The binder covers a polar patch on a PTS EIIB type-3 domain-containing protein, where helix ends and adjoining loops present acidic side chains, lysines and exposed backbone. All structures and outcomes described here come from computational prediction rather than measurement, and real binding may differ.

Target sequence: MKKILIVCSGGMSSAIVEKALKTEADKKGVELEASAVGSPQAQDAIENNDWDMILVAPQVRNRFDTFKGYADKKGITIENIPPRDYSPLGGPHLLKLIEES

Starting nanobody (VHH) sequence: QVQLVETGGGLVQPGGSLRLSCTASGFPSSLFYMRWVRQAPGKGLEWLSGIMIDTGETTYADSVKGRFTISRDNAKNTLYLQMNSLQPDDTAVYFCAARVQEYDPYRGRPRQYDYWGQGTQVTVSS

Backbone model:
């Protein structure tokens, strides 16, 4: 089972993307666990947990290098979510991104 | 064949110390990160500490800073966790885990692989 952290601005869009990813993973029999935190909580979440991958929402990509600094110290893969994949229809592309990293 | 083997667990009284060892074998040169993770009874996995292989840089969870020390003996290919001031809530199965990154020429980007030991039991009880 892979543990995925989504760093987002919060609100309904993160829940929609998290659900789209989980739905696609279930459909393909892939076991993953996804959690979402807002940008202010990202440092603590990254530094104090063992994540397999961090996905950064488009709304907070201006802080990507900061989050990458935290992740690199722990060997955690971190990627930006393309804006086209940050949607109810983005599940397949997000799952492919996770599987390929 | 890649293997991680943890040793050094056991029963210890509160306030005591233990040193865990994790011997790694069969790893390719692309091994870049090792860490200790524990699972207390009825709880999820808790990351404790990690070390970057190429730089030696160490990181610690807030819950164990000052009590636990991670180190590595490159000659023995062995990861250590020195645990001091142990308390009953440190009771858990302790796992060693290693992260490997290998270039995938068909994808044009690295792929990450994660390997886990089978764990060693630590019990802190009076």

Numbering is sequential along each chain and follows no antibody scheme. Initially, binder Phe32, Tyr33, Met52, Glu57 and Thr59 lie along target Lys73 to Gly75, while framework Trp47 rests on target Asn48, Asn49, Asp50 and Lys74. Binder Arg35, Arg99 and Arg107 form salt bridges with target Asp50, Asp52 and Glu100, respectively. Each step applies edits chosen by a script to the template, meaning the best design so far.

## Step 1: Positions 100, 101 and 109

V100T/Q101R/R109K outperforms the starting design in silico and becomes the template. In CDR3, position 100 makes no stable contact before or after, Arg101 newly grazes target Thr77, and position 109 shifts its light contact from target Leu97 to Glu100. Added positive charge may suit this acidic surface, although these marginal contacts single out no edit.

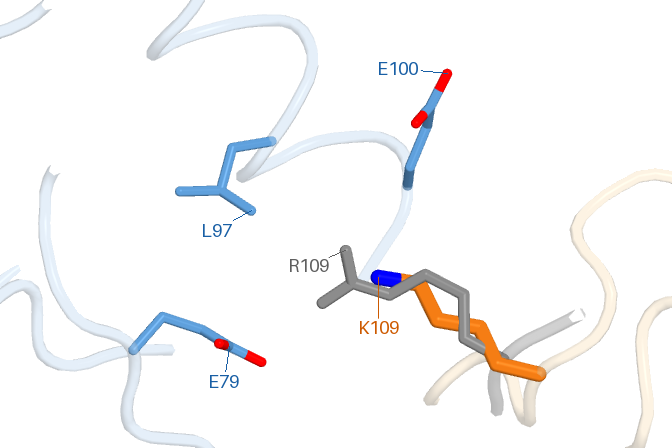
R109K is shown with the old side chain in gray, the new one in orange, and target Glu79, Leu97 and Glu100 in blue. Each close-up shows one of several predicted models, with close polar atoms joined by dashes; the text follows the consensus of the predictions, so the two can differ.

## Step 2: Positions 52 and 107

With M52L/R107Y, the design outperforms the template in silico, and both edits are kept. In CDR2, Met52 lies against target Lys73, Lys74 and Gly75, whereas Leu52 meets only Lys73. In CDR3, Tyr107 gives up the arginine's packing on target Glu100, while Arg101 gains a hydrogen bond to target Thr77. The less flexible leucine may fit the lysine's aliphatic stem well, but the contacts do not clearly explain the gain.

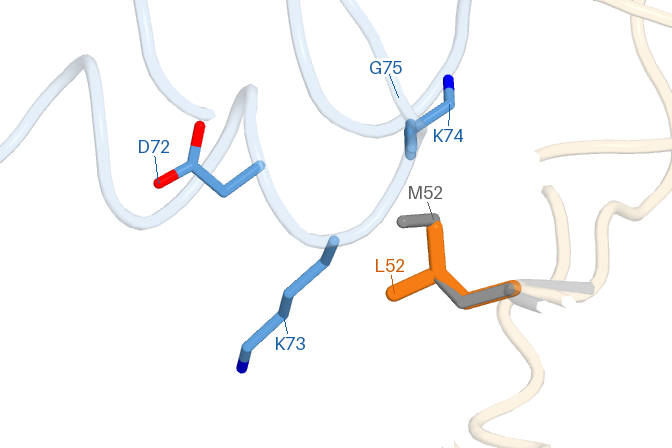
M52L is shown beside target Asp72, Lys73, Lys74 and Gly75.

## Step 3: Positions 52 and 109

L52N/K109R underperforms in silico by a wide margin, and the template stands. In the template, Leu52 rests on target Lys73 and Lys109 brushes target Glu100; the variant cannot be placed reliably. Because K109R preserves charge, the polar amide at position 52 is the likelier cause, though the two are not tested separately.

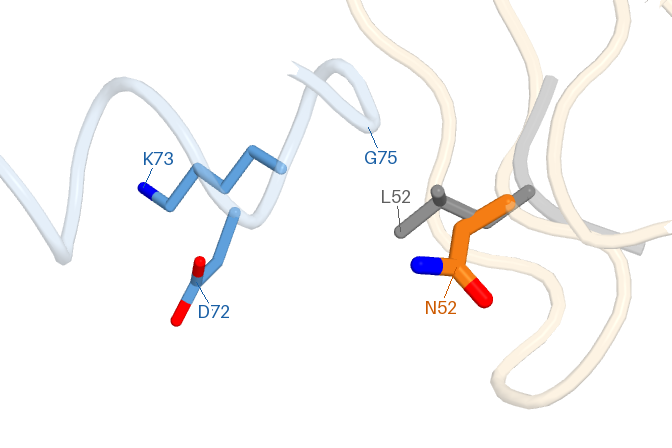
L52N is shown with target Asp72, Lys73 and Gly75.

## Step 4: Positions 32 and 52

The F32M/L52H variant greatly underperforms the template in silico and is discarded. In CDR1, Met32 loses the ring's contact with target Gly75, while His52 only skims target Asp72 and Lys73. Binder Thr59 stops packing against target Lys74, and binder Asp62 loses its hydrogen bond to target Asn48. A new salt bridge (binder Glu57 to target Lys73) and hydrogen bond (binder Gln112 to the target Thr77 backbone) apparently fail to compensate.

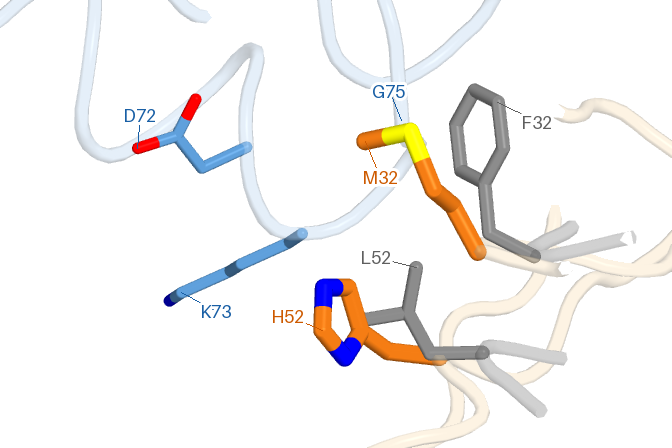
L52H and F32M appear with target Asp72, Lys73 and Gly75.

## Step 5: Positions 28 and 100

P28T/T100A outperforms the template in silico and replaces it. Neither position, in CDR1 and CDR3 respectively, engages the target consistently before or after, and binder Arg101 loses its hydrogen bond to target Thr77. The contacts do not explain the improvement; an effect on loop conformation is possible.

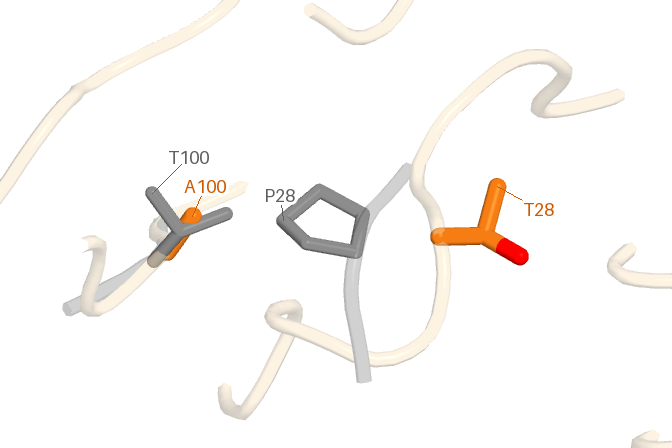
P28T and T100A are shown with the old binder laid onto the new pose and no target residue near enough to draw.

## Step 6: Positions 52, 107 and 110

In silico, L52M/Y107R/P110R underperforms the template and is not retained. Met52 contacts target Lys73 as leucine does. Tyr107, which in the current template lies against target Glu100, gives way to an arginine that only grazes it, and position 110 remains without stable contact. Extra positive charge alone therefore seems insufficient.

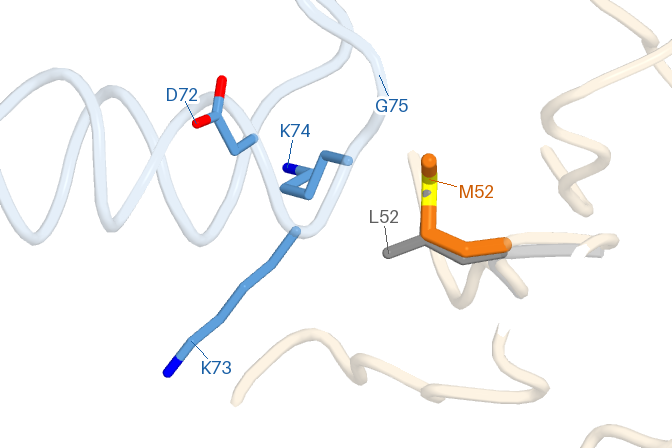
L52M appears alongside target Asp72, Lys73, Lys74 and Gly75.

## Step 7: Positions 52 and 114

L52E/D114R severely underperforms in silico, leaving the template in place. Binder Asp114, in CDR3, sits near the like-charged target Asp52, so reversing its charge could in principle help. However, Glu52 puts a carboxylate where leucine meets target Lys73, and no reliable binding mode emerges. Either edit could be responsible.

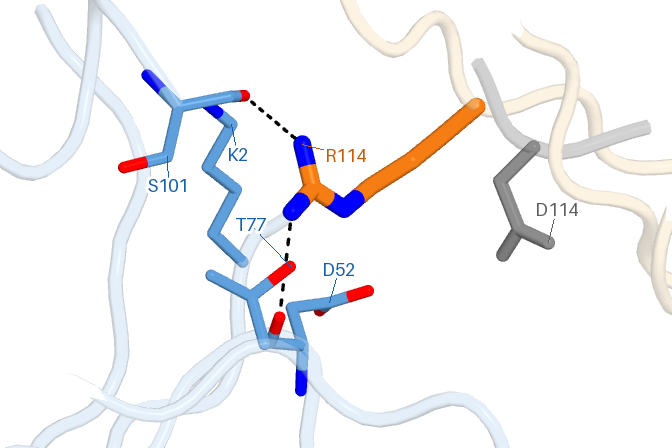
D114R is shown with target Lys2, Asp52, Thr77 and Ser101.

## Step 8: Positions 106, 110 and 112

The CDR3 combination Y106R/P110Y/Q112V outperforms the template in silico and is carried forward. Positions 106 and 110 have no persistent contact in either form. Val112 trades the glutamine's hydrogen bond to target Thr77 for light contact with Thr77 and Ser101. Elsewhere, binder Arg35 gains packing against target Asp50, and binder Trp47 loses it against target Asn49. The benefit may come indirectly, from a small resettling of the interface.

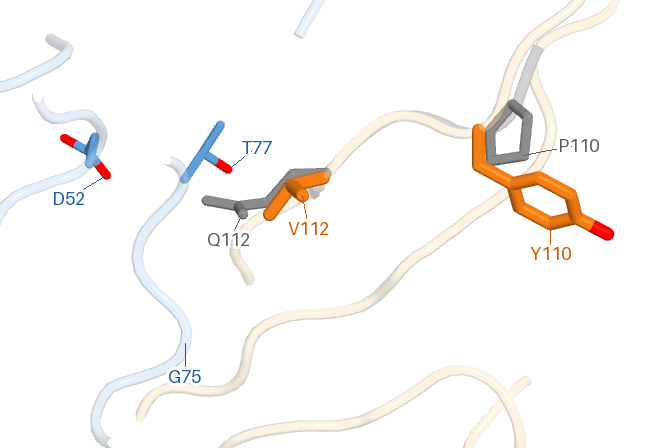
Q112V and P110Y are shown with target Asp52, Gly75 and Thr77.

## Step 9: Positions 52, 57 and 111

With L52K/E57T/R111K, the design heavily underperforms in silico and is dropped. In the template, Leu52 and Glu57 both contact target Lys73. Arg111 in CDR3, despite the nearby positive target Lys2, hydrogen bonds to the target Glu99 backbone and rests on Glu100 and Ser101. The variant has no dependable placement. Lys52 may repel target Lys73, and Lys111 may not reproduce the contacts of the broader arginine.

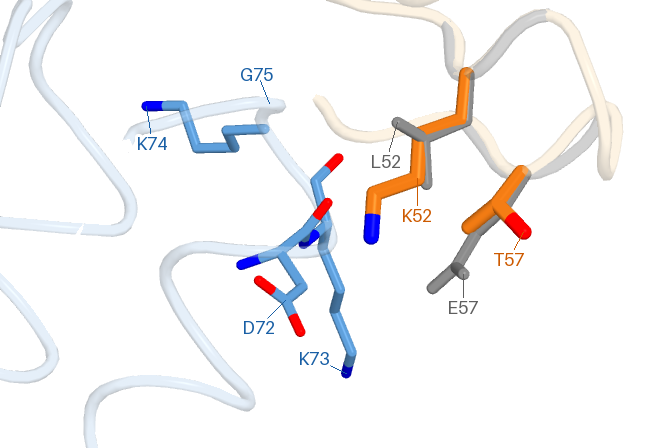
L52K and E57T, with the variant laid onto the template's pose, appear with target Asp72, Lys73, Lys74 and Gly75.

## Step 10: Positions 111 and 114

R111N/D114P underperforms by a large margin in silico, so the template is unchanged. No trustworthy complex is predicted. Asparagine is probably too short to replace Arg111 along target Glu99 to Ser101. Proline removes the like charge near target Asp52 but may distort the base of CDR3.

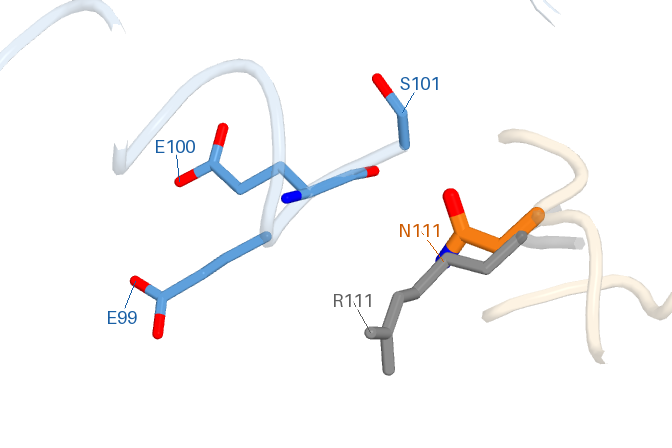
R111N, with the variant superposed on the template's pose, is shown with target Glu99, Glu100 and Ser101.

## Step 11: Positions 101 and 112

The R101K/V112R variant underperforms the template in silico and is set aside. Position 101 has no stable contact with either side chain. Arg112 skims target Thr77 and Ser101, as valine does, and also Gly75, but forms no salt bridge. Binder Trp47 regains target Asn49, while binder Arg35 and Arg111 lose packing against target Asp50 and Ser101, respectively. The bulkier Arg112 may unsettle these contacts.

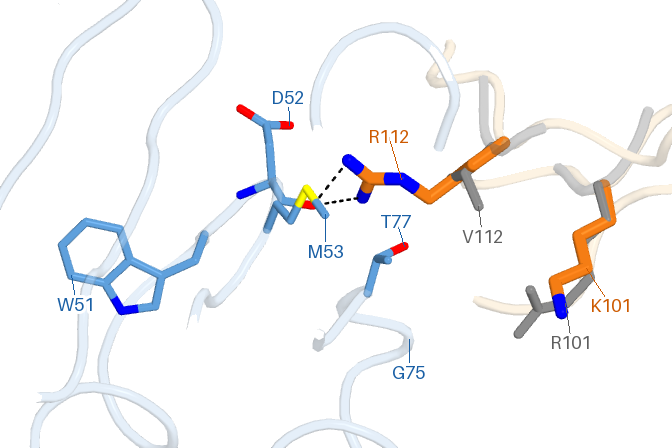
V112R and R101K appear with target Trp51, Asp52, Met53, Gly75 and Thr77.

## Step 12: Positions 107, 109 and 110

Y107R/K109R/Y110W underperforms in silico, and the template is retained. Arg109 keeps the salt bridge that Lys109 now makes with target Glu100 and adds packing there. Arg107, however, loses the tyrosine's contact with Glu100 and merely brushes target Glu99. Trp110, like tyrosine, stays unengaged. Binder Trp47 regains target Asn49, and binder Arg111 stops packing against target Ser101. Together with step 6, this suggests that tyrosine suits position 107 better than arginine.

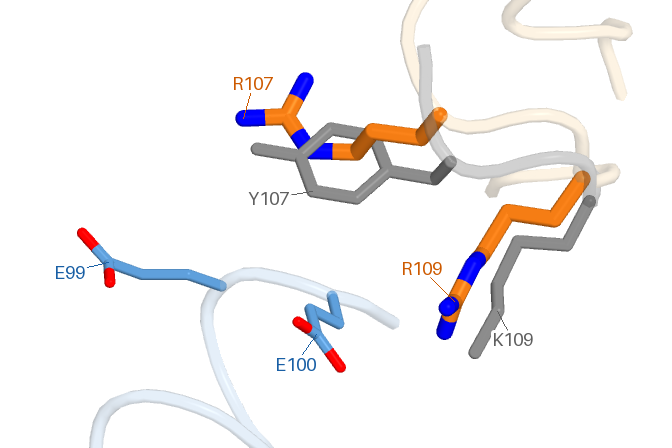
K109R and Y107R are shown beside target Glu99 and Glu100.

## Step 13: Positions 35, 59 and 99

In silico, R35Q/T59R/R99S greatly underperforms the template and is rejected. In the template, Arg35 in CDR1 pairs with target Asp50. Arg99 in CDR3 forms salt bridges with target Asp50 and Asp52 and hydrogen bonds to the backbone of target Trp51, Lys74 and Gly75. Shorter, neutral replacements probably dismantle this network, and the variant finds no reliable pose. Arg59 in CDR2 also adds positive charge where threonine grazes target Lys73 and Lys74.

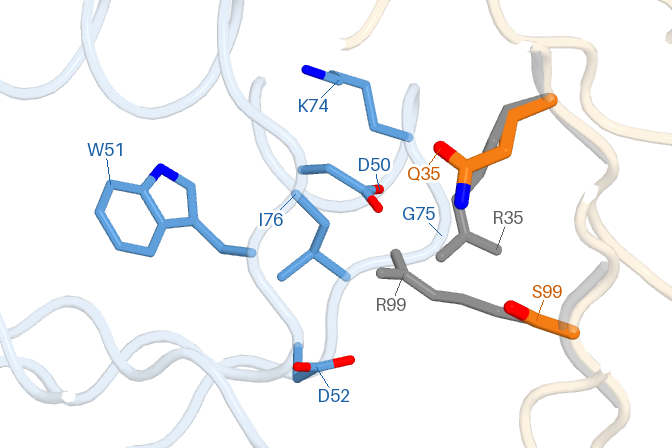
R99S and R35Q, with the variant laid onto the template's pose, appear with target Asp50, Trp51, Asp52, Lys74, Gly75 and Ile76.

## Step 14: Positions 52 and 109

L52R/K109N strongly underperforms the template in silico and is not adopted. Arg52 maintains packing against target Lys73 and adds a hydrogen bond to the target Asp72 backbone. Asn109 forfeits the salt bridge to target Glu100, and binder Arg111 no longer packs against target Ser101. These losses, or placing a positive charge beside Lys73, may outweigh the new bond.

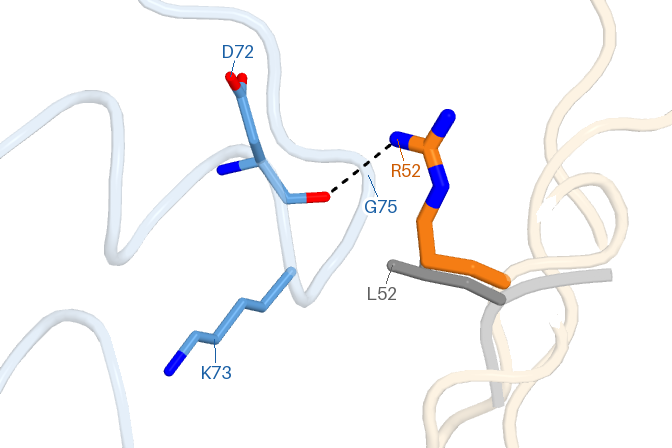
L52R is shown with target Asp72, Lys73 and Gly75.

## Step 15: Positions 52 and 114

The L52I/D114K pair underperforms by a wide margin in silico, and the template stands. The variant's placement is too uncertain to assign contacts. Isoleucine branches nearer the backbone than leucine and may fit target Lys73 less well. Alternatively, binder Asp114, also replaced in steps 7 and 10, may support CDR3 despite its proximity to target Asp52.

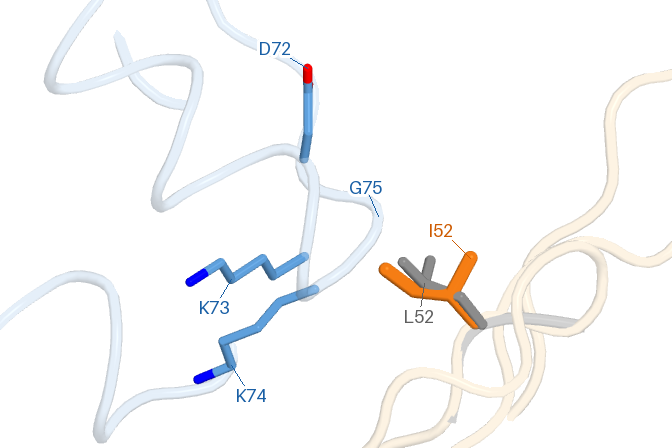
L52I, with the variant superposed on the template's pose, appears with target Asp72, Lys73, Lys74 and Gly75.

## Step 16: Positions 52 and 107

With L52P/Y107H, the design severely underperforms in silico and is discarded. Pro52 scarcely reaches target Lys73, and His107 loses the tyrosine's contact with target Glu100. Binder Arg99 loses its hydrogen bond to target Gly75, and binder Lys109 its salt bridge. Although binder Trp47 regains target Asn49 and binder Arg111 moves away from target Lys2, the disturbance appears to spread across the interface.

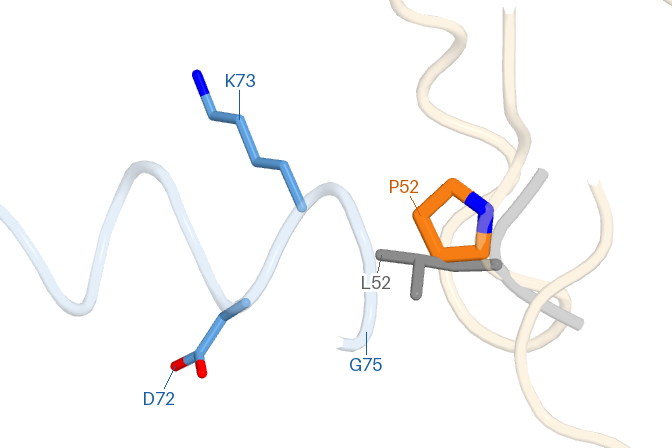
L52P is shown beside target Asp72, Lys73 and Gly75.

## Step 17: Positions 32 and 99

F32Y/R99S heavily underperforms the template in silico and is not kept. No dependable complex is obtained. Tyrosine retains the ring that Phe32 lays on target Gly75, whereas serine lacks the charge and reach with which Arg99 engages target Asp50, Asp52 and the nearby backbone. R99S, shared with step 13, is the likelier cause, though it is never tested alone.

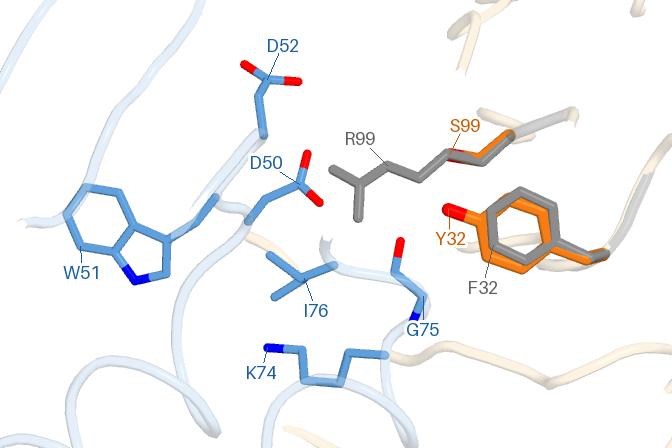
R99S and F32Y, with the variant laid onto the template's pose, appear with target Asp50, Trp51, Asp52, Lys74, Gly75 and Ile76.

## Final design and target preferences

The best design is the template from step 8, which far outperforms the start in silico and has a confidently predicted interface. It carries P28T/M52L/V100A/Q101R/Y106R/R107Y/R109K/P110Y/Q112V.

Final sequence: QVQLVETGGGLVQPGGSLRLSCTASGFTSSLFYMRWVRQAPGKGLEWLSGILIDTGETTYADSVKGRFTISRDNAKNTLYLQMNSLQPDDTAVYFCAARAREYDPRYGKYRVYDYWGQGTQVTVSS

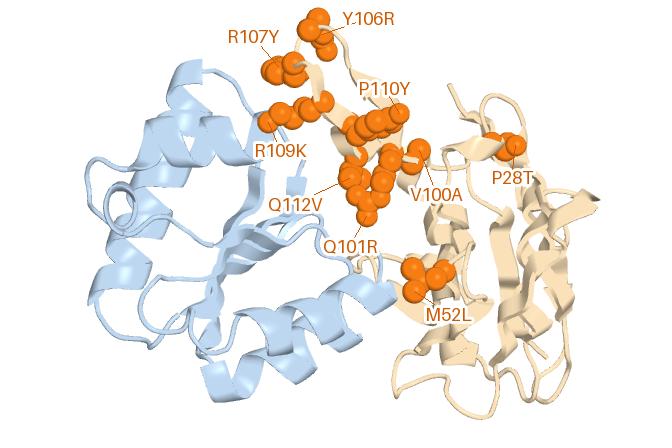
The final complex is shown with the target in pale blue, the binder in pale orange, and side chains that differ from the start as orange spheres.

The predictions favor arginines at binder positions 35 and 99 facing target Asp50 and Asp52, with aromatic Phe32, Tyr33 and Trp47 covering the surface around target Asn48, Lys74 and Gly75. Against target Lys73, they favor a nonpolar leucine at position 52, alongside Glu57. Around target Glu100, they favor Tyr107 for packing, Lys109 for a salt bridge and Arg111 for packing and backbone hydrogen bonding.

Because edits always come in groups, individual preferences remain inferences. The predictions argue against polar, charged or proline residues at position 52, and possibly isoleucine too. They also disfavor shortening the interface arginines, placing arginine at 107 or 112, and replacing Asp114 merely because it lies near a like charge. Positive charge appears most useful where it reaches a specific carboxylate or backbone carbonyl on the target.